# Reading a minibinder's interface with a TrfB-domain protein

The starting design is a 65-residue helical minibinder that lays its first helix across a helical face of the target. That target is a TrfB transcriptional repressor domain-containing protein from Ralstonia pseudosolanacearum, and the sequence used may be just one domain of it.

Target sequence: MRENAGLGAPFGDKSREIAYLVIVEGYQQTVAASKHKVTRQWVHQVVKRYIEAFADLEGAGLWVTQSFELPNTLVKPLTTFLQKIKGQKNLNKIDAAVDGVIQALSAQSKRLK

Starting binder: MPSEAERARREYEAFIGVFRDLLVEYFRRRGLDPERMFAKLERNPAEFMRAARRGTLKEFLERLQ

Here is the predicted structure of the unmutated complex.
């Protein structure tokens, strides 16, 4: 639709329905993929476009549900951190905390060549 | 530095700029007038954006009715 020119190249009605299920209704991306008989990767790219468009317009990150395999030593610290930021009402504290974690991950990733 | 209220309004406007059609779909599926609902959301952007950031948007929208 030409009305969505600021969102990049939309996927049309199916893509909007998938984004609706994930972002508004809160379904996991794998569930949305199964409902629409598309790959999880395709759902990921649809949701990514919407989230990136929001970020480009000064939006903070949105919460998404996704499964990860993690080293067992990371599970408790990560869970504790996420529970604390979910309870925080001060948006500046949330942003600073999340940004600090992002920076630490980026720094360690660079060191792992 | 922008206040929390100023940040919330800017984020709300960005959210609506991207996700308006999805919210319209939510409201229409429930027989609600989207323009009336958006007027309600506009009155407290901070509460809406808190729900969106926390992944509780559906619960918030259900309470809005």
């Amino acid at each position: 639709m030409r009305e969505n020119a600021g969102l990049g190249a939309p996927f049309g009605d199916k893509s909007r329905e998938i984004a609706y299920l994930v972002i508004v209704e809160g379904y996991q991306q794998t569930v949305a993929a199964s409902k629409h008989k598309v790959t999880r990767q395709w759902v990921h790219q649809v949701v990514k476009r919407y989230i990136e468009a929001f970020a480009d317009l000064e939006g903070a990150g949105l919460w998404v549900t996704q499964s990860f395999e993690l080293p067992n030593t990371l599970v408790k610290p990560l869970t504790t951190f996420l529970q604390k930021i979910k309870g925080q009402k001060n948006l500046n504290k949330i942003d600073a905390a999340v940004d600090g974690v992002i920076q630490a991950l980026s720094a360690q990733s660079k060191r792992l060549k | 530095m922008p206040s929390e209220a100023e940040r919330a309004r800017r984020e709300y406007e960005a959210f609506i700029g991207v996700f308006r059609d999805l919210l319209v779909e939510y409201f229409r599926r429930r027989g609600l007038d989207p323009e009336r609902m958006f007027a309600k959301l506009e009155r407290n952007p901070a509460e809406f954006m808190r729900a969106a950031r926390r992944g509780t948007l559906k619960e918030f929208l259900e309470r809005l009715q």

Every structure and binding outcome described here comes from computational prediction, not from measurement.

In the middle of helix 1, the binder's Ala14, Phe15, Val18, Phe19 and Leu22 cover a largely nonpolar target patch that includes Ile23, Val24, Tyr50, Phe54, Leu57 and Leu62. Salt bridges flank this strip: binder Arg7 and Arg10 pair with target Asp95 and Glu58, and binder Arg29 and Arg30 with target Glu17 and Glu25. Helices 3 and 4 add contacts through the binder's Arg53, Arg54 and Lys58.

Each mutant is made from the current lead, the best design so far, and compared with it.

## F19R

The prediction places F19R below the current lead, the starting design. Binder Phe19 rests against target Ile23, Tyr50, Phe54 and Leu62, whereas the arginine mutant has no reliable docked position. Burying a charge among these nonpolar side chains probably costs too much.

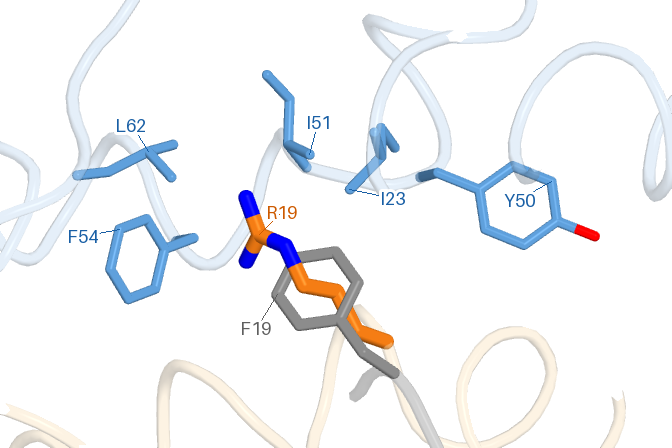
F19R beside target Ile23, Tyr50, Ile51, Phe54 and Leu62, with the old side chain gray, the new one orange and target residues blue. Throughout, dashed lines are the polar contacts of just the one model drawn; the text goes by what most predictions agree on, which may be fewer bonds.

## E4A+R30S

For the E4A+R30S mutant, predicted affinity falls. Binder Glu4 only grazes the target, but Arg30 hydrogen-bonds to target Tyr20 and pairs with target Glu25. Short, neutral serine cannot form that salt bridge, making it the likelier culprit. Still, the changes come together, and the mutant's placement is too uncertain to inspect.

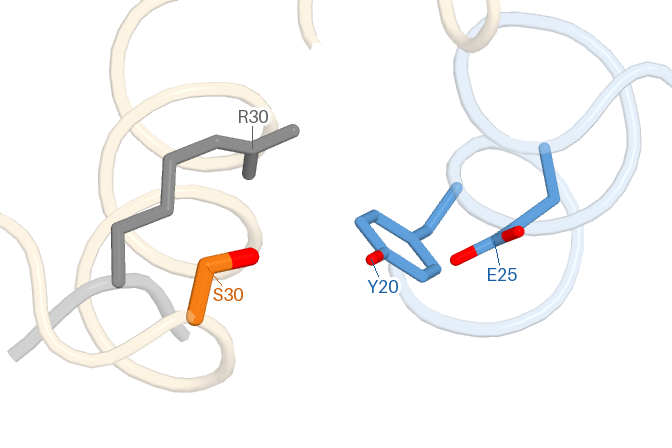
R30S with target Tyr20 and Glu25.

## R7H+R10Y+L22M

R7H+R10Y+L22M is classed as affinity-reducing in the prediction. It removes the binder arginines that pair with target Asp95 and Glu58, and puts flexible methionine where Leu22 meets target Arg16, Ala19, Tyr20, Val24 and Tyr50. No dependable binding arrangement emerges, and the blame cannot be divided.

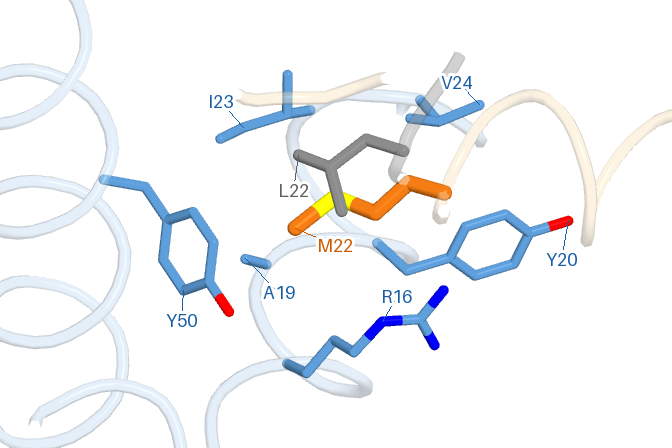
L22M among target Arg16, Ala19, Tyr20, Ile23, Val24 and Tyr50.

## E13K

With E13K applied, predicted binding is about maintained. Neither glutamate nor lysine at binder position 13 keeps a contact with the target, which probably explains why reversing the charge matters so little. The change is not kept.

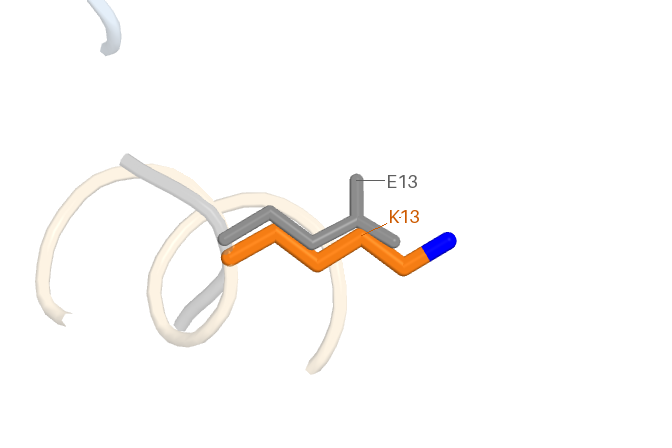
E13K, with no target residue near enough to draw.

## R54W

R54W is computed to be roughly level with the current lead. Binder Arg54 hydrogen-bonds to the backbone of target Lys86 and Gln88, while tryptophan instead leans on target Trp63 and Lys86. The new packing seems to offset the lost bonds, and the lead retains arginine.

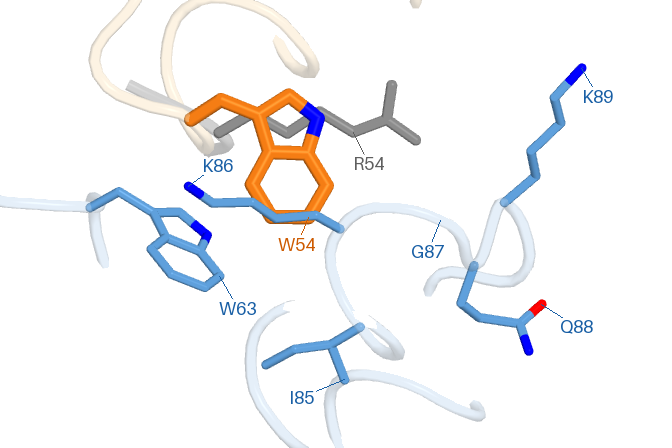
R54W near target Trp63, Lys86, Gln88 and their neighbors.

## A52Y

For A52Y, predicted affinity rises greatly, and this mutant becomes the current lead. Ala52, on binder helix 3, hardly reaches target Leu62 and Trp63. Tyrosine settles against target Phe54, and the binder shifts its position.

In the move, binder Leu22 loses target Tyr50, but binder Glu25 escapes the like charge of target Glu17. The gain plausibly reflects both the added aromatic packing and the new fit as a whole.

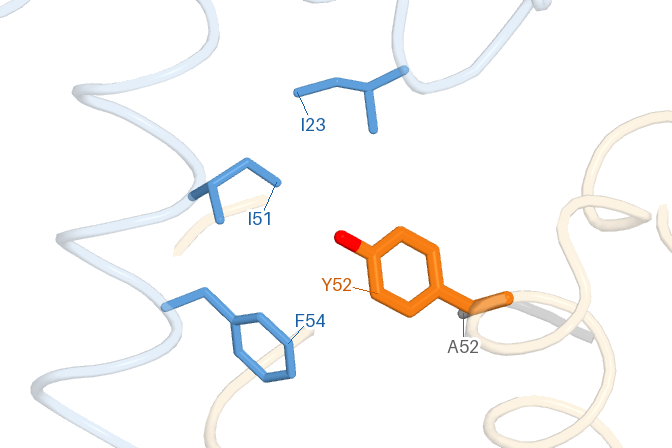
A52Y with target Ile23, Ile51 and Phe54, the old binder superposed on the new pose.

## E13K+Y26F

E13K+Y26F counts as affinity-enhancing in the prediction, and both changes are carried forward. Binder Lys13 again makes no lasting contact. Phe26 keeps the tyrosine's packing against target Tyr20 and Val24 and adds target Glu25. Binder Leu23 also gains target Val24, although binder Glu25 comes back near target Glu17.

Because E13K alone was neutral in the starting design, Y26F is the likelier contributor. Shedding the hydroxyl may let the ring sit more snugly.

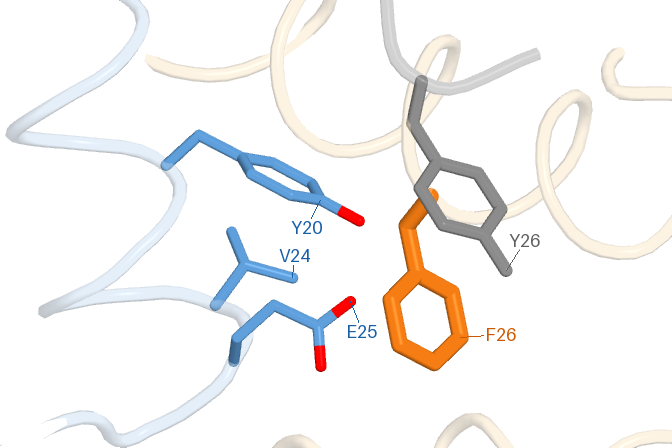
Y26F against target Tyr20, Val24 and Glu25.

## R10I+I16L+L22F

With R10I+I16L+L22F applied, modelled binding is enhanced, and all three changes enter the lead. By now binder Arg10 touches target Leu62 and pairs with target Asp95. Isoleucine gives up that pairing and packs against target Gly61 and Leu62. Binder Phe22 keeps the leucine's four partners and regains target Tyr50, while position 16 stays off the interface.

Binder Lys58 loses its salt bridge to target Glu25. Better nonpolar coverage apparently outweighs the lost ion pairs, though no single change can be credited.

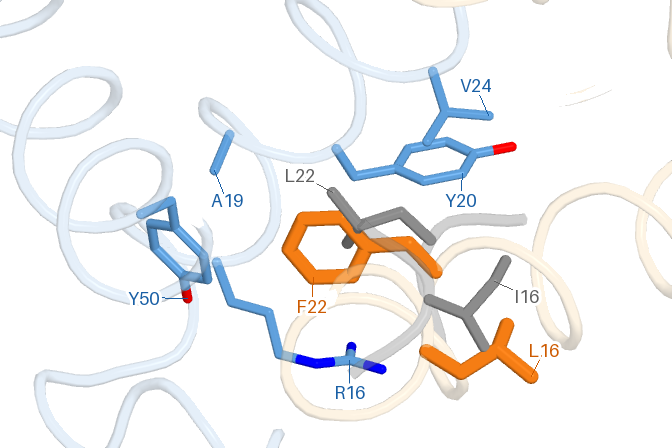
L22F and I16L, with target Arg16, Ala19, Tyr20, Val24 and Tyr50.

## I10M+Y52H

The prediction ranks I10M+Y52H below the current lead. Binder Met10 only brushes target Gly61 and Leu62, and the smaller, more polar His52 only brushes target Phe54. Two packing contacts loosen at once, and either could account for the decline.

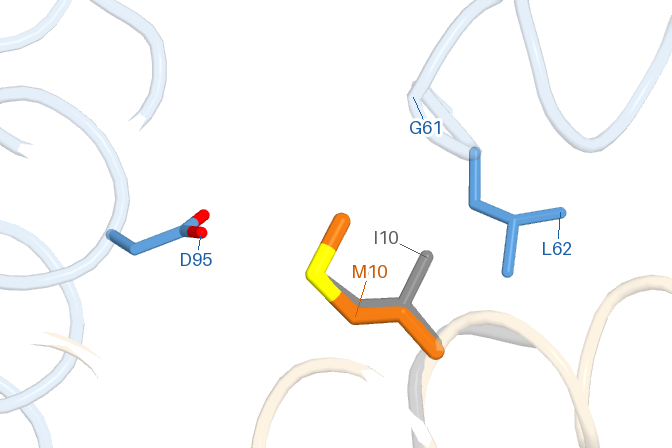
I10M near target Gly61, Leu62 and Asp95, the old binder superposed on the new pose.

## R30K+L57F

For R30K+L57F, expected affinity drops. Binder Lys30 keeps the positive charge but not arginine's salt bridge to target Glu25, which binder Lys58 picks up. Binder Phe57 packs on target Val24, which the leucine scarcely touched, while binder Leu23 loses that same partner. These exchanges appear not to replace the original contacts.

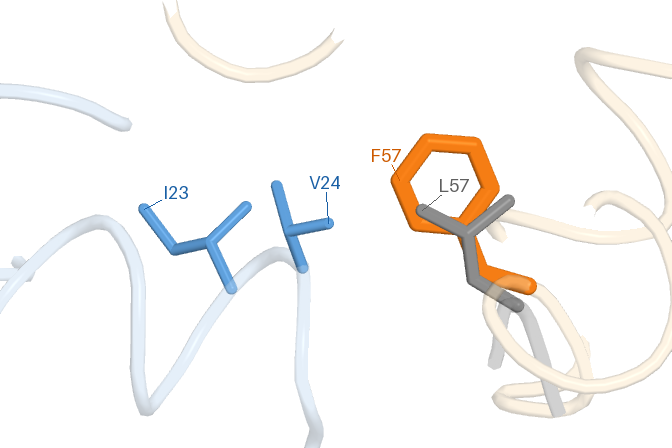
L57F beside target Ile23 and Val24.

## F15W+F19Y+L61V

F15W+F19Y+L61V is predicted to be strongly affinity-reducing. Binder Trp15 retains target Phe54 and adds Val24. Binder Tyr19 retains the phenylalanine's partners and hydrogen-bonds to the backbone of target Tyr50 and Ile51. Binder Val61 loses the leucine's faint touch on target Val24.

Elsewhere some packing appears, while binder Leu23 and Lys58 lose theirs. The contacts do not explain so large a drop, though bulkier rings may strain a close fit.

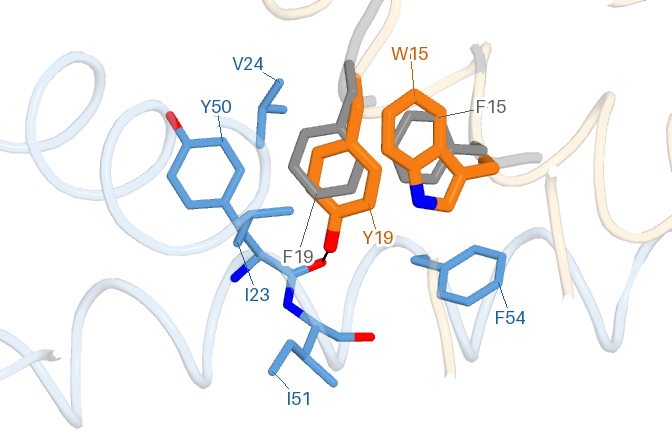
F19Y and F15W among target Ile23, Val24, Tyr50, Ile51 and Phe54.

## E11Q+F19N

With E11Q+F19N applied, binding is expected to weaken. Binder Gln11 turns a like-charge encounter with target Glu58 into a hydrogen bond, which looks helpful. Small, polar Asn19, however, loses target Phe54 and hardly reaches Ile23 and Tyr50. Binder Phe15 and Val18 pick up those last two residues, but the missing ring probably dominates.

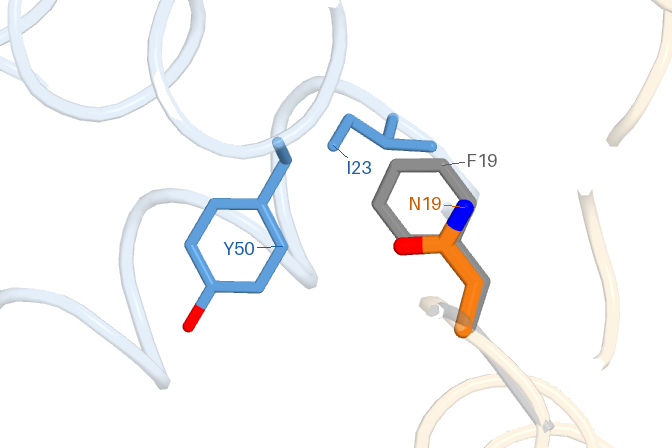
F19N with target Ile23 and Tyr50, the old binder superposed on the new pose.

## L23A

L23A is computed to fall below the current lead. Binder Leu23 packs against target Val24, and alanine is too short to reach it. Since this change comes alone, it suggests that even this small nonpolar contact earns its place.

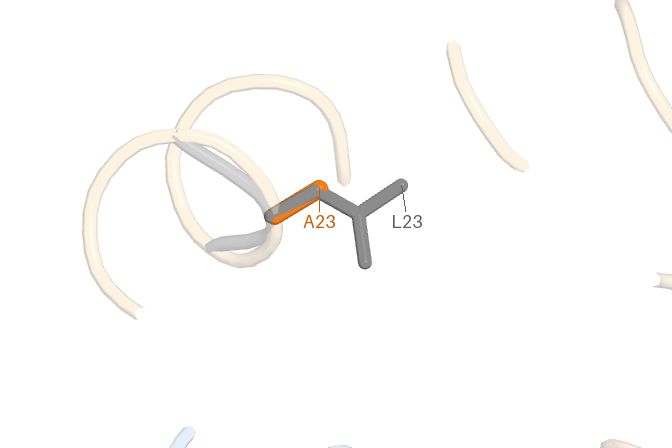
L23A, the old binder superposed on the new pose, with no target residue near enough to draw.

## A14I

For A14I, predicted affinity falls sharply. Isoleucine meets the same target residues as binder Ala14: Phe54, Leu57 and Glu58. Around it, binder Arg7 loses its salt bridge to target Asp95, Ile10 loses target Gly61 and Val18 loses target Ala53, though binder Met49 gains target Phe54. The branched side chain probably props the helix away from a surface that alanine lets it approach closely.

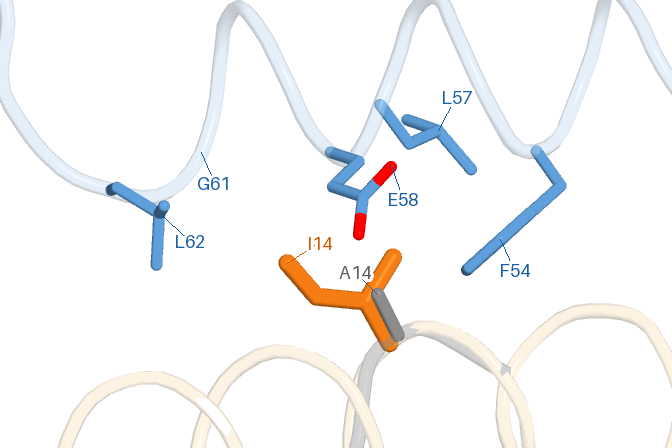
A14I with target Phe54, Leu57, Glu58, Gly61 and Leu62, the old binder superposed on the new pose.

## F15L+F19E+Y52R

The prediction classes F15L+F19E+Y52R as heavily affinity-reducing. All three original binder rings lie against target Phe54. Replacing them with a leucine and two charged residues leaves no trustworthy docked structure. Stripping this aromatic cluster is the likely cause, but the individual costs cannot be separated.

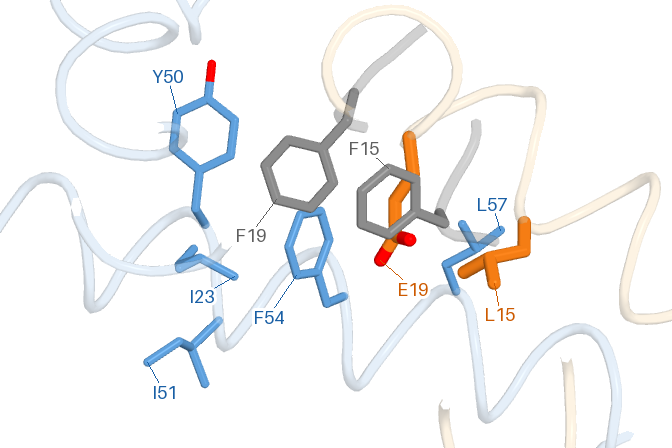
F19E and F15L near target Ile23, Tyr50, Ile51, Phe54 and Leu57.

## A14Y+R30H

With A14Y+R30H applied, modelled binding is reduced. Binder Tyr14 keeps alanine's partners and adds target Gly61, while His30 trades the salt bridge with target Glu25 for a hydrogen bond and packing. Despite gains elsewhere, binder Arg7 again loses target Asp95, and binder Ile10 and Leu23 each lose a contact.

Crowding at position 14 may be disturbing the helix again. Size alone is not the explanation, since this mutant suffers less than A14I.

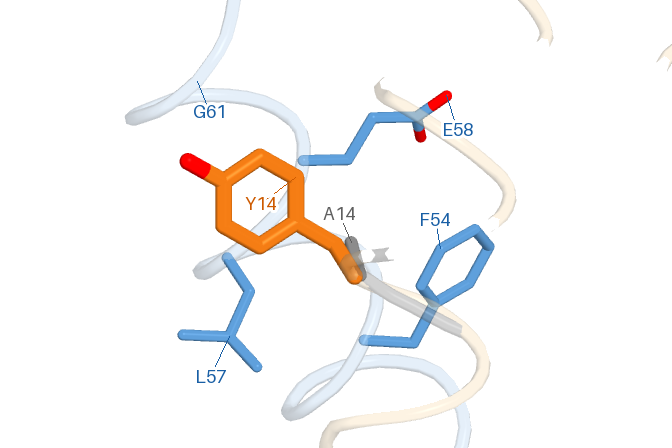
A14Y with target Phe54, Leu57, Glu58 and Gly61, the old binder superposed on the new pose.

## D21K+E25I

The prediction puts D21K+E25I far below the current lead. Binder Asp21 lies at the edge of contact with target Arg16, so lysine brings two positive charges together. Binder Ile25 packs on target Tyr20, as the glutamate did. Farther away, binder Arg7 loses target Asp95, and binder Ile10 swaps target Leu62 for Leu91. Repulsion could be displacing the helix, but E25I may share the blame.

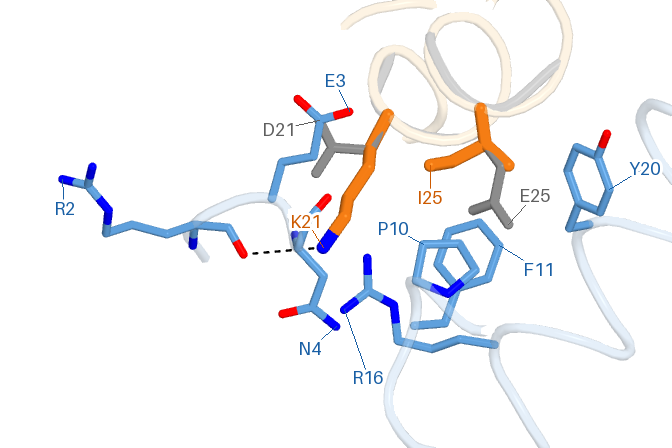
E25I and D21K near target Pro10, Phe11, Arg16 and Tyr20, the old binder superposed on the new pose.

## F15L

For F15L alone, computed affinity drops steeply. Binder Leu15 still touches target Phe54. Binder Leu23 loses target Val24, binder Leu57 gains it, and binder Glu25 reaches target Pro10. These modest rearrangements do not explain the size of the loss. Phenylalanine's flat ring may fit target Phe54, or support the binder's own fold, in a way leucine cannot.

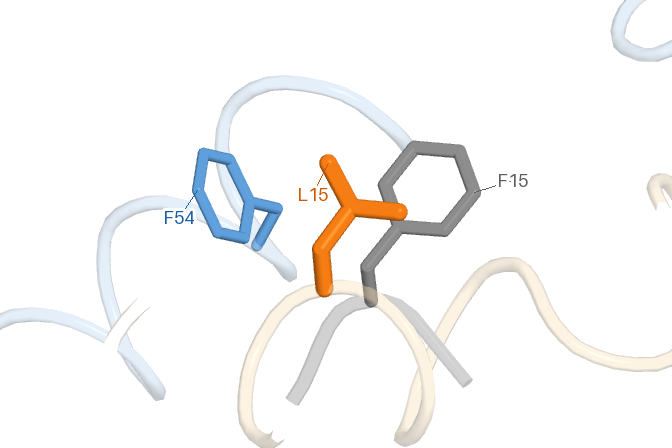
F15L beside target Phe54.

## The resulting design

The best design overall is the lead established by R10I+I16L+L22F. Relative to the start it carries R10I+E13K+I16L+L22F+Y26F+A52Y. It is predicted to bind far better than the starting design, and its interface is modelled with confidence.

Final binder: MPSEAERARIEYKAFLGVFRDFLVEFFRRRGLDPERMFAKLERNPAEFMRAYRRGTLKEFLERLQ

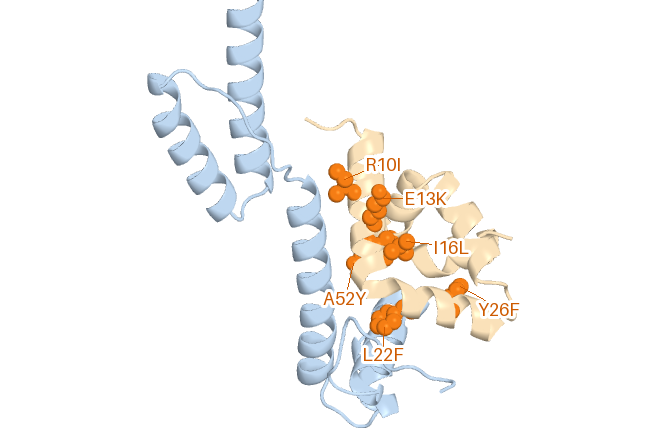
The whole final complex, with the target pale blue, the binder pale orange and side chains that differ from the start as orange spheres.

## What this target wants from a binder

The predictions favor an aromatic cluster around target Phe54, built from binder Phe15, Phe19 and Tyr52. Tyr52 brings the largest gain, and every mutant that replaces one of these rings fares worse. Beside them, position 14 does best as alanine, and Val18, never varied, covers target Ala53 and Phe54.

Nonpolar packing is favored along the rest of helix 1. Binder Phe22, Leu23 and Phe26 surround target Val24, with both rings also meeting target Tyr20, and binder Ile10 covers target Gly61 and Leu62. Of these four, only Leu23 is tested by a single change.

At the edges, the favored design keeps binder Arg7, Arg29 and Arg30 opposite target Asp95, Glu17 and Glu25, although their separate contributions are not isolated. Binder positions 13 and 54 tolerate the changes tried.

The predictions argue against charged or polar residues at binder position 19, bulk at 14, and trimming Phe15 or Leu23. More tentatively, they disfavor replacing Arg30 or placing a positive charge at binder position 21, next to target Arg16.